The target is a phosphotransferase system EIIB component type 2/3 domain-containing protein from Erysipelotrichaceae.

Target sequence: MKTIEIRFVCMGGVHATIFKEKLQSLMKDKERCIIKMCSPQDVIPCDLIVLLPMLAYRKKDLEKFVRKNEYIIPLDHYIYSSLQPDLFLSNLEILVDDILHSALT

Starting nanobody, numbered sequentially along its chain: QVQLVESGGGLVQAGGSLRLSCAASGSVYSINAAGWYRQAPGKQRELVAVITSRGRTKYADSVEGRSTISSDNAKNTVYLQLSSLKPEDTAVYYCNALITTPDDRYGIYFYWGQGTQVTVSS

Structure prediction before any mutation:
């Protein structure tokens, strides 16, 4: 079964770590997704890039690392700053499901 | 740019119904996912319902069985029908969406509407 590789692109720090750990914890029943934190310099090819708001200027540089018909998602300022990954998770889970269904093509 | 505009809020009697609308305007290529969230005074914003472009839906437990989310993709509009309204449903309701634009094939962007007030009187 295909595993969806998601890169959570950040420069580290406590806020980013808390956000990512909360997000991963909410997805623990979805073992088909792997979320890894990395800096922009360490990105390797993947299925989705979630890009922290302060790193939005790096989007162009990162486009080469997403596979065909896949996306970079600049994370919403409100969701990130308020530490409410559950507001993002609902849309993320549905998007991952769409990717898994489209992988048959 | 893209804007999400909510409408349909207002004051309703307990047991009543409302239909909320969220229209996306501007440079929209597709709405990949959209949803409704609500925020009551002194609380954090919480999920109400979400829908994908393929029509898959998810509802919060608190509204399961008395809410329906739907979309009209031709109009770039998402709807939330709430029925059997209770005073605890009083909140500002926000729509959001993950949207792609024709000028950026790599990005999918998260948008929020301005919010519409729903007040349920007992």
């Amino acid at each position: 079964m295909k595993t969806i590789e998601i890169r959570f692109v950040c420069m580290g720090g406590v806020h980013a770590t808390i956000f990512k750990e909360k997000l991963q914890s909410l997805m623990k029943d979805k073992e088909r997704c792997i979320i890894k934190m990395c800096s922009p310099q360490d990105v390797i090819p993947c299925d989705l890039i979630v890009l922290l708001p302060m790193l939005a200027y790096r989007k162009k540089d990162l486009e080469k690392f997403v596979r065909k018909n896949e996306y970079i998602i600049p994370l919403d300022h409100y969701i990130y700053s308020s530490l409410q990954p559950d507001l993002f998770l609902s849309n993320l889970e549905i998007l991952v499901d769409d990717i898994l269904h489209s992988a048959l093509t | 740019q893209v804007q999400l505009v909510e409408s349909g809020g207002g004051l309703v009697q307990a047991g009543g119904s409302l239909r909320l609308s969220c229209a996306a305007s501007g440079s929209v290529y597709s709405i990949n996912a959209a949803g409704w969230y609500r925020q009551a005074p002194g609380k954090q914003r919480e999920l109400v319902a979400v829908i994908t472009s393929r029509g898959r839906t998810k509802y919060a437990d608190s509204v399961e069985g008395r809410s329906t989310i739907s979309s009209d993709n031709a109009k770039n509009t998402v709807y939330l029908q709430l029925s059997s309204l209770k005073p605890e449903d009083t909140a500002v309701y926000y729509c959001n969406a993950l949207i792609t634009t024709p000028d950026d094939r790599y990005g999918i962007y998260f948008y929020w509407g301005q919010g519409t007030q729903v007040t349920v009187s007992s």

All structures and binding outcomes here come from computational prediction, and none has been measured in the laboratory.

The first mutant carries Arg105→Gln and Tyr106→Leu in the binder's CDR3. Arg105 only grazes target Tyr71, while Tyr106 rests against target Glu63 and forms a main-chain hydrogen bond with target Ile72. Predicted binding is essentially unchanged, so the starting design remains the incumbent, the best so far. Both new residues keep the old contacts, suggesting that position 106 needs no aromatic ring.

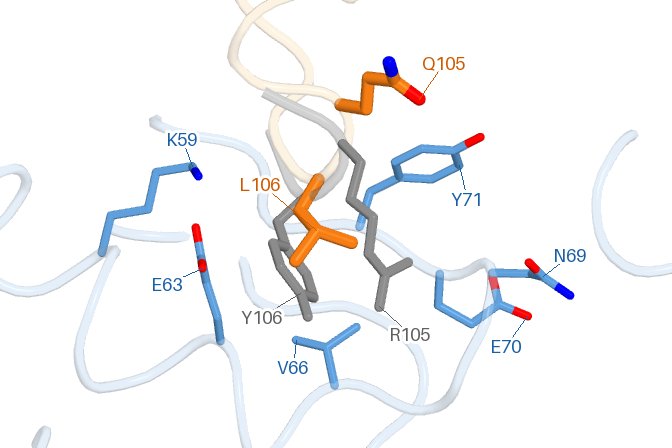
Arg105→Gln and Tyr106→Leu near target Glu63 and Tyr71, with old side chains gray, new ones orange and target residues blue. Only one of the repeated predictions is pictured each time, with dashes for its possible hydrogen bonds; the description keeps to bonds found in a majority of the models.

Tyr109→Gln and Phe110→Val come next, also in CDR3. Tyr109 lies against target Pro74, and Phe110 sits among target Asp76, Ile79, Phe88 and Asn91. The mutant ranks far worse, and no reliable binding arrangement emerges. Removing both rings probably costs nonpolar contact, though their shares cannot be separated.

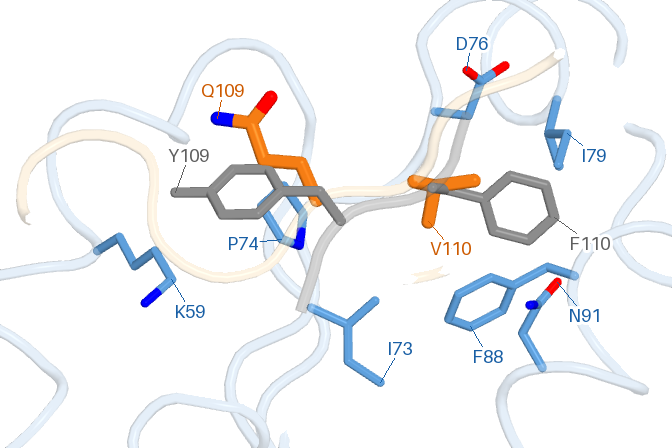
Tyr109→Gln and Phe110→Val with target Pro74, Ile79 and Phe88.

Tyr106→Lys replaces the ring beside target Glu63, and Gly107→Phe enlarges a residue that only brushes target Lys59, Tyr71 and Ile72. The pair ranks level with the incumbent and is set aside. Lys106 keeps the main-chain bond and reaches target Val66 and the Arg67 backbone, while Phe107 meets target Lys59, Lys60, Glu63 and Ile72. Extra contact does not necessarily raise predicted affinity.

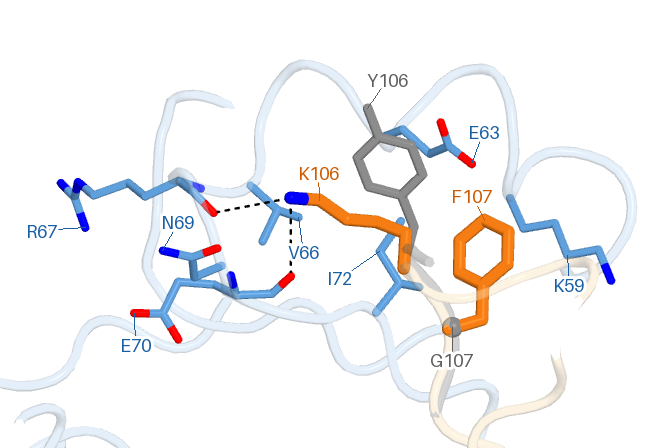
Tyr106→Lys and Gly107→Phe near target Lys59, Glu63, Val66 and Ile72.

Arg54→Ser, in CDR2, removes a salt bridge to target Asp98, while Tyr106→Arg again changes the neighbor of target Glu63. Predicted affinity holds steady, and the incumbent stays. Ser54 hydrogen-bonds to Asp98, perhaps making up for the lost bridge. Arg106 keeps its bond to target Ile72 and adds hydrogen bonds to the backbone of target Val66 and Glu70.

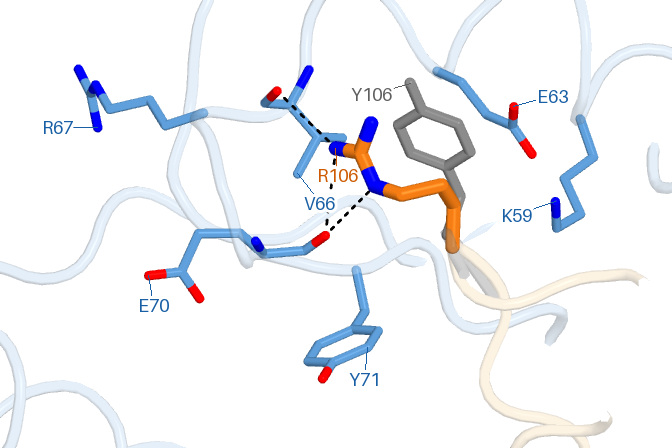
Tyr106→Arg among target Glu63, Val66 and Glu70.

Gly107→Leu fills out the lightly touching glycine, and Tyr109→His replaces the ring on target Pro74. Predicted binding is greatly reduced. Leu107 meets target Lys59, Ile72 and Pro74, but His109 has no lasting contact. Since a bulky phenylalanine was accommodated at 107, losing Tyr109 is the likelier cause, although neither substitution is tested alone.

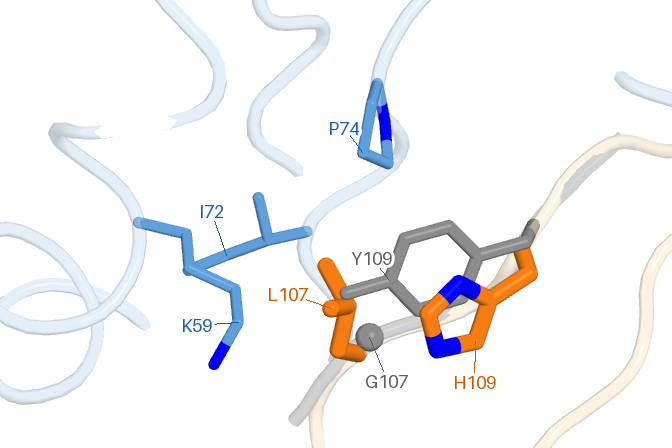
Gly107→Leu and Tyr109→His beside target Lys59, Ile72 and Pro74.

Tyr106→Val alone alters the residue that touches target Glu63 and pairs with target Ile72. This mutant ranks worse. Valine still touches Glu63 but loses the main-chain bond that leucine, lysine and arginine all kept. Its branching right next to the backbone may disturb the loop's fit against the target strand.

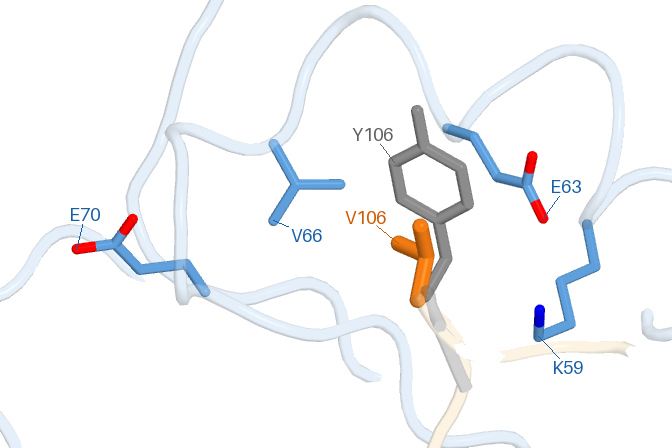
Tyr106→Val near target Glu63 and Val66.

Phe110→Asp puts a charge where the ring contacts target Asp76, Ile79, Phe88 and Asn91. Predicted affinity is much lower, and the binder cannot be placed with confidence. A carboxylate is costly to bury among nonpolar side chains, and Asp76 probably repels it.

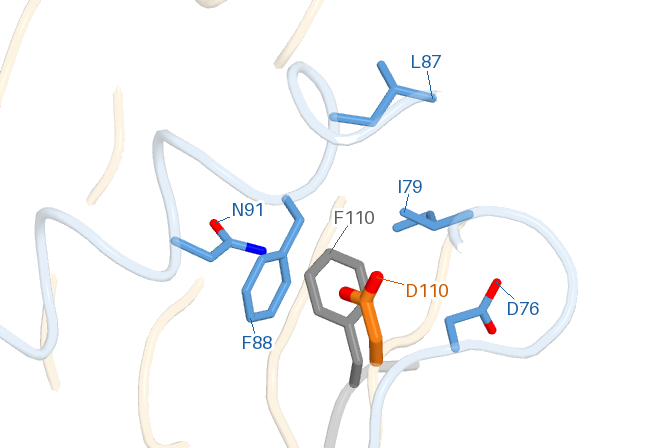
Phe110→Asp with target Asp76, Ile79 and Phe88.

Asp104→Gln and Arg105→Gln neutralize adjacent CDR3 charges. Asp104 forms a salt bridge with target Lys59, despite nearby target Glu63, and Arg105 skims target Tyr71. Predicted binding is reduced. The binder shifts, neither glutamine holds a contact, and Tyr106 loses its bond to target Ile72. Gln105 was tolerated earlier, which points to the lost salt bridge.

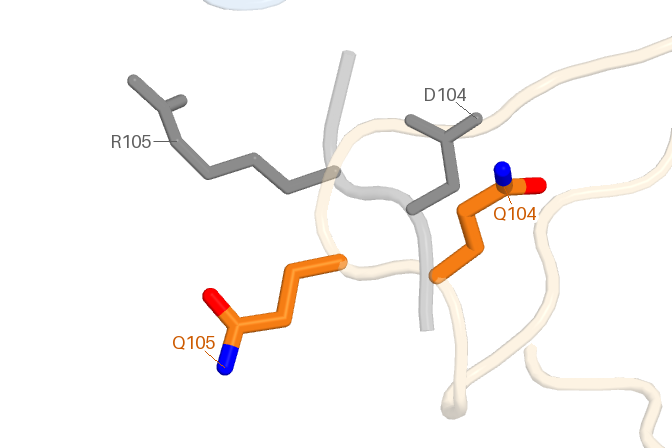
Asp104→Gln and Arg105→Gln, with the old binder laid onto the new pose and no target residue close enough to draw.

In CDR2, Ser53→Trp changes a residue at the fringe of target Asp98, and Arg56→Asn one lying against target Asp97. The ranking is about the same, and neither is kept. Trp53 makes hardly any contact despite its size, while Asn56 hydrogen-bonds to Asp98, apparently an even exchange.

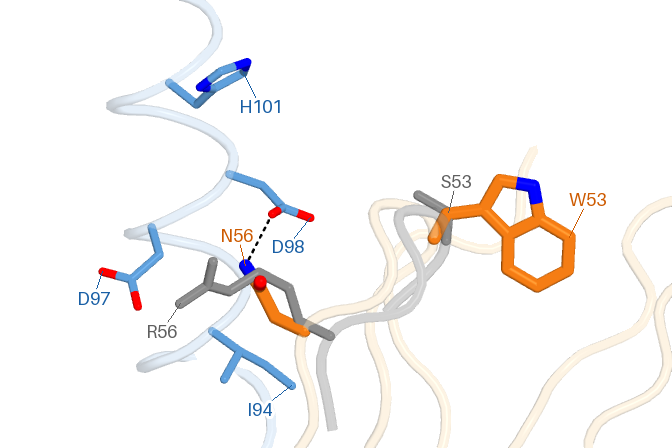
Ser53→Trp and Arg56→Asn near target Asp97 and Asp98.

Ser53→Ala removes the hydroxyl from that same marginal neighbor of target Asp98. Predicted binding is unchanged, leaving the incumbent in place. Alanine makes no persistent contact, so this side chain seems to contribute little in the starting design.

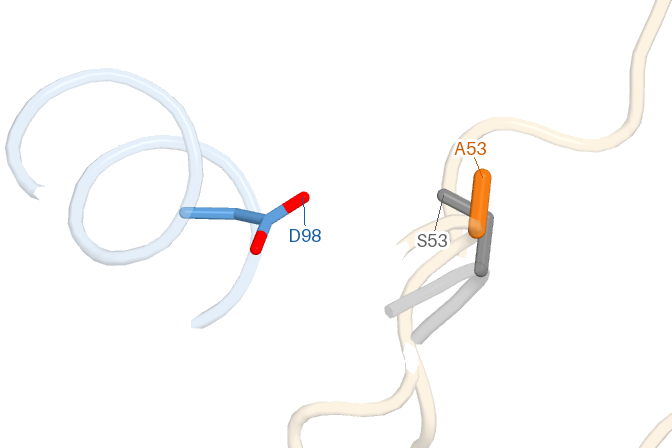
Ser53→Ala beside target Asp98.

Thr100→Ser trims a CDR3 residue touching target Tyr71, while Phe110→Asp replaces the ring against target Ile79 and Phe88. The mutant ranks far worse and has no dependable docked structure. Asp110 did this alone, so little can be learned about Ser100.

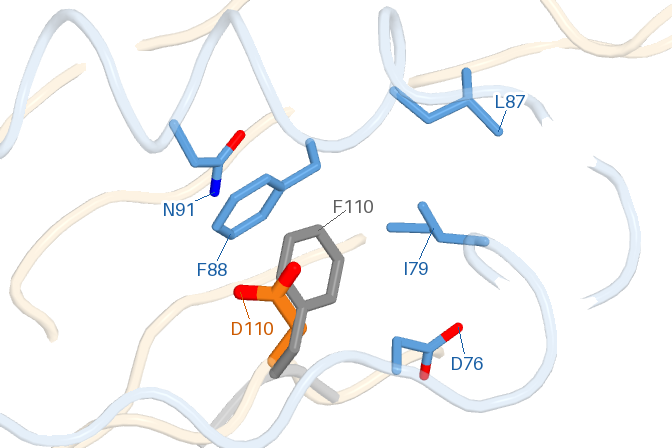
Phe110→Asp near target Ile79 and Phe88, with the mutant laid onto the earlier design's pose.

Asp104→Pro replaces the salt-bridge partner of target Lys59. Predicted affinity falls sharply, and the binder's position becomes uncertain. Like glutamine, proline lacks the negative charge, and it may also force an unsuitable bend on the loop.

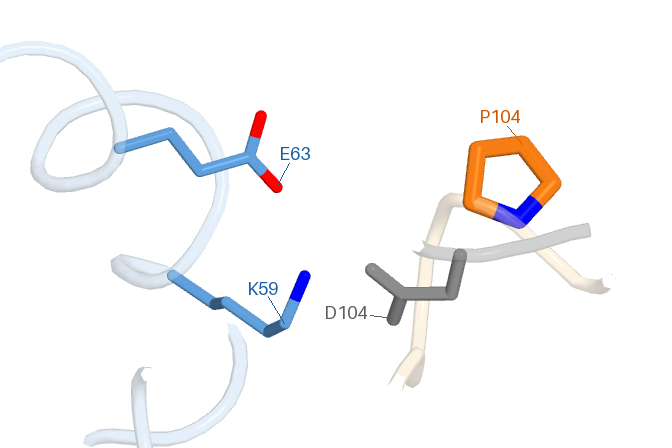
Asp104→Pro near target Lys59 and Glu63, with the mutant laid onto the earlier design's pose.

Ile108→Leu reshapes a CDR3 side chain that contacts target Tyr71 and Ile73, at a position whose backbone bonds to target Ile72. Predicted binding is improved, and this mutant becomes the incumbent. Leucine preserves these interactions and also reaches target Leu95, while binder Asn32 gains a hydrogen bond to Tyr71. Moving the branch point outward probably fits the nonpolar patch between strand and helix more closely.

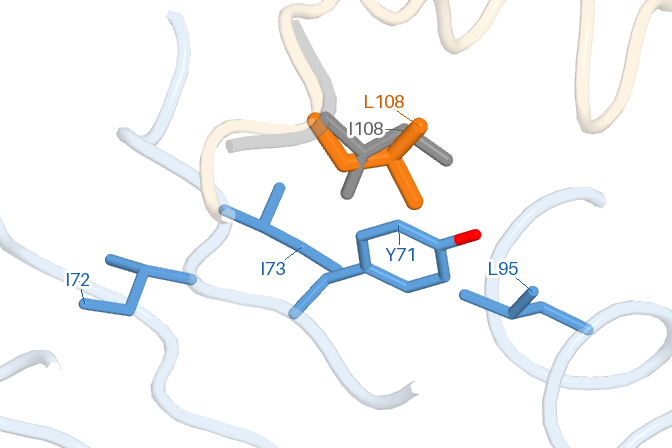
Ile108→Leu with target Tyr71, Ile72, Ile73 and Leu95.

Phe110→Asp is now applied to the Leu108 incumbent, where the ring touches target Ile79, Phe88 and Asn91. It ranks far worse. Asp110 sits against the like-charged target Asp76, and binder Tyr37 loses its hydrogen bond to Asn91, supporting the idea that this site rejects an acid.

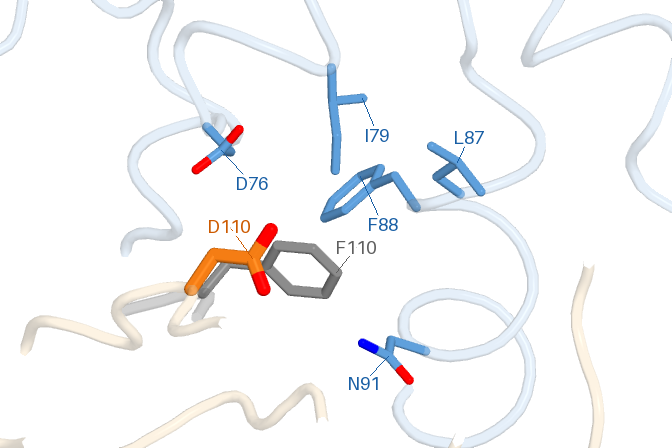
Phe110→Asp among target Asp76, Ile79, Phe88 and Asn91.

Thr52→Ser and Lys58→Arg both change CDR2. Thr52 touches target Ile94 and hydrogen-bonds to target Asp98, while Lys58 forms a salt bridge with target Glu93 close to the like-charged target Lys28. Predicted affinity is higher, and both substitutions are carried forward. Ser52 keeps the Ile94 contact and the hydrogen bond, and Arg58 keeps the bridge without the close approach to Lys28. Binder Arg54 also gains a backbone bond to Asp98. Less repulsion or a better-seated loop could explain the gain, but neither substitution can claim it alone.

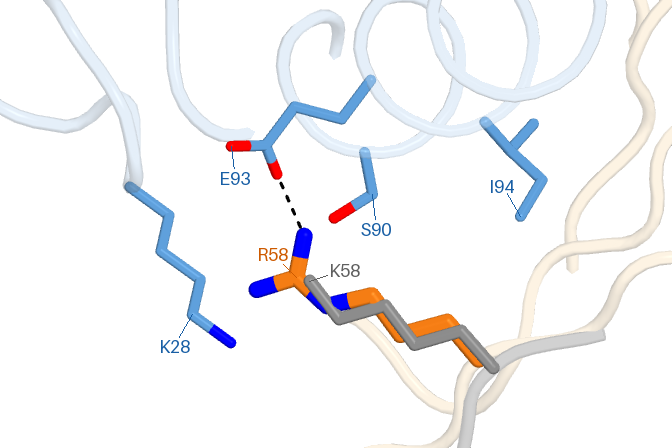
Lys58→Arg near target Lys28, Glu93 and Ile94.

Asp104→Gln removes the bridge to target Lys59, and Phe110→Lys replaces the ring touching target Asp76, Ile79 and Asn91. Predicted binding is strongly reduced. Gln104 manages only a backbone hydrogen bond to Lys59, Lys110 finds no stable partner, and binder Tyr37 loses contacts with target Leu87 and Asn91. Both substitutions may hurt, and a positive charge at 110 shows no sign of exploiting Asp76.

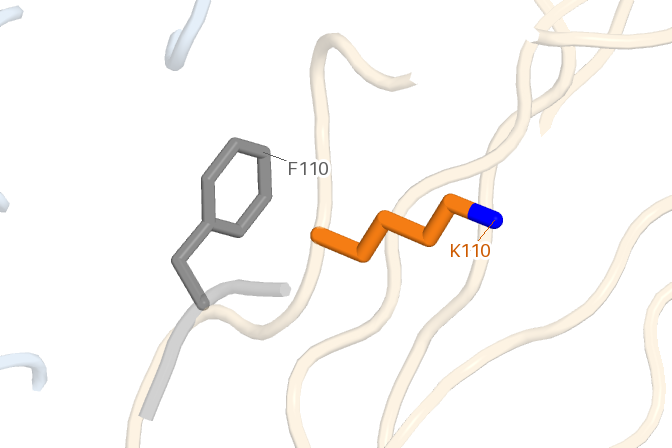
Phe110→Lys, with the old binder laid onto the new pose and no target residue close enough to draw.

Ser30→Arg changes a CDR1 residue with no regular target contact, while Phe110→Leu replaces the ring beside target Asp76, Ile79 and Asn91. The mutant ranks better and takes over as incumbent. Arg30 just reaches target Tyr71, and Leu110 lightly touches target Ile79, Leu87, Phe88 and Asn91. Binder Asn96 gains a hydrogen bond to the Leu87 backbone. These modest contacts do not clearly explain the gain or assign it to either substitution, but leucine does keep position 110 nonpolar.

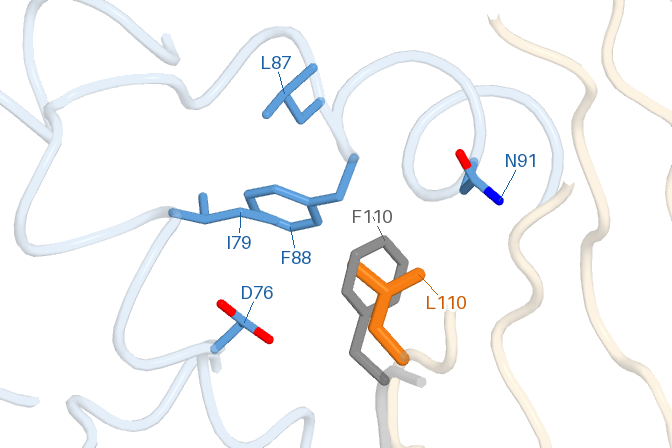
Phe110→Leu with target Ile79, Leu87, Phe88 and Asn91.

Thr100→Trp greatly enlarges the residue against target Tyr71. Predicted affinity is about the same, so threonine stays. Tryptophan has the same partner, suggesting there is room here but little to gain from filling it.

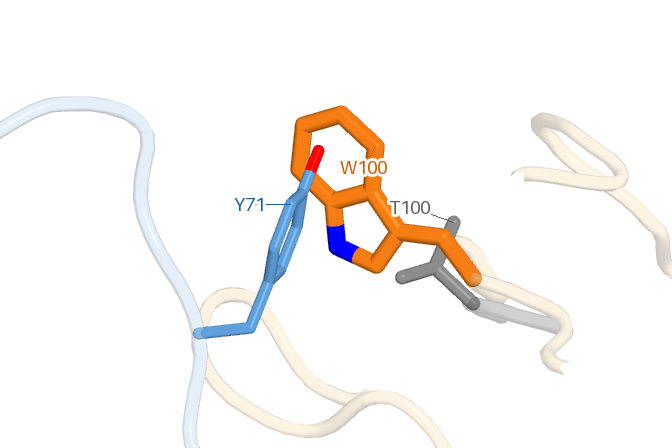
Thr100→Trp beside target Tyr71.

Arg54→His replaces a residue that contacts target Asp98, bonds to it through the backbone and hydrogen-bonds to target Ser102. Predicted binding is effectively unchanged, and arginine is retained. Histidine trades the Ser102 bond for another to Asp98, while binder Ser53 loses its backbone bond to Asp98. As with serine earlier, a hydrogen-bonding side chain seems sufficient.

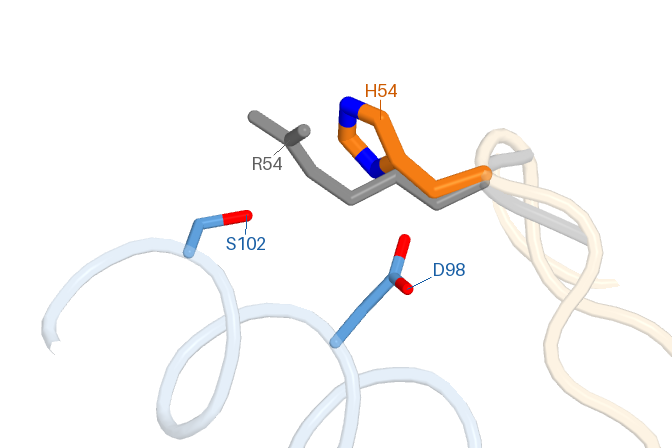
Arg54→His near target Asp98 and Ser102.

The best design overall carries Ser30→Arg, Thr52→Ser, Lys58→Arg, Ile108→Leu and Phe110→Leu. It ranks far better than the start, and its interface is predicted with confidence.

Final sequence: QVQLVESGGGLVQAGGSLRLSCAASGSVYRINAAGWYRQAPGKQRELVAVISSRGRTRYADSVEGRSTISSDNAKNTVYLQLSSLKPEDTAVYYCNALITTPDDRYGLYLYWGQGTQVTVSS

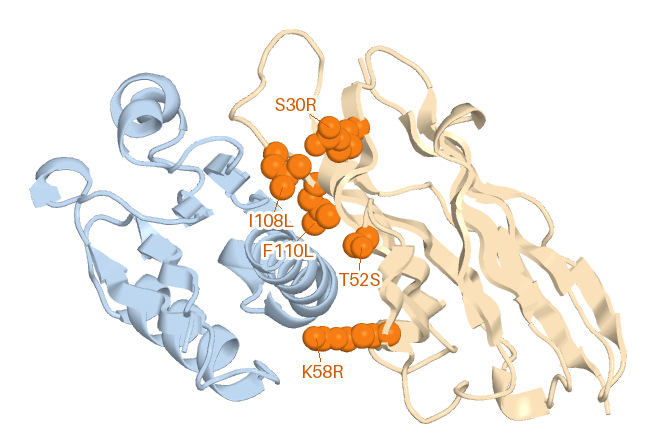
The final complex, with the target pale blue, the binder pale orange and side chains that differ from the start as orange spheres.

The predictions favor a binder whose CDR3 pairs with the target strand at Ile72 through the backbones of positions 106 and 108. Leucine is preferred to isoleucine at 108, where it reaches target Tyr71, Ile73 and Leu95. Position 106 accepts several longer side chains, but not valine. Asp104 is best kept for target Lys59, and probably Tyr109 for target Pro74. Position 110 favors nonpolar phenylalanine or leucine near target Ile79 and Phe88. Aspartate there should be avoided, and lysine and valine, tested only alongside other substitutions, look risky.

Along the target's helical face, the favored design sets Ser52 against target Ile94 and Asp98, and Arg58 against target Glu93 and Asp97. Binder Tyr37 and Asn96 engage target Leu87 and Asn91, though neither binder position was varied. Position 54 accepts different hydrogen-bonding residues, and added bulk at 53, 100 or 107 brings no predicted benefit in these mutants. The predicted gains come with mostly conservative substitutions that preserve the backbone pairing, the salt bridges to target Lys59 and Glu93, and the nonpolar character of the CDR3 contact.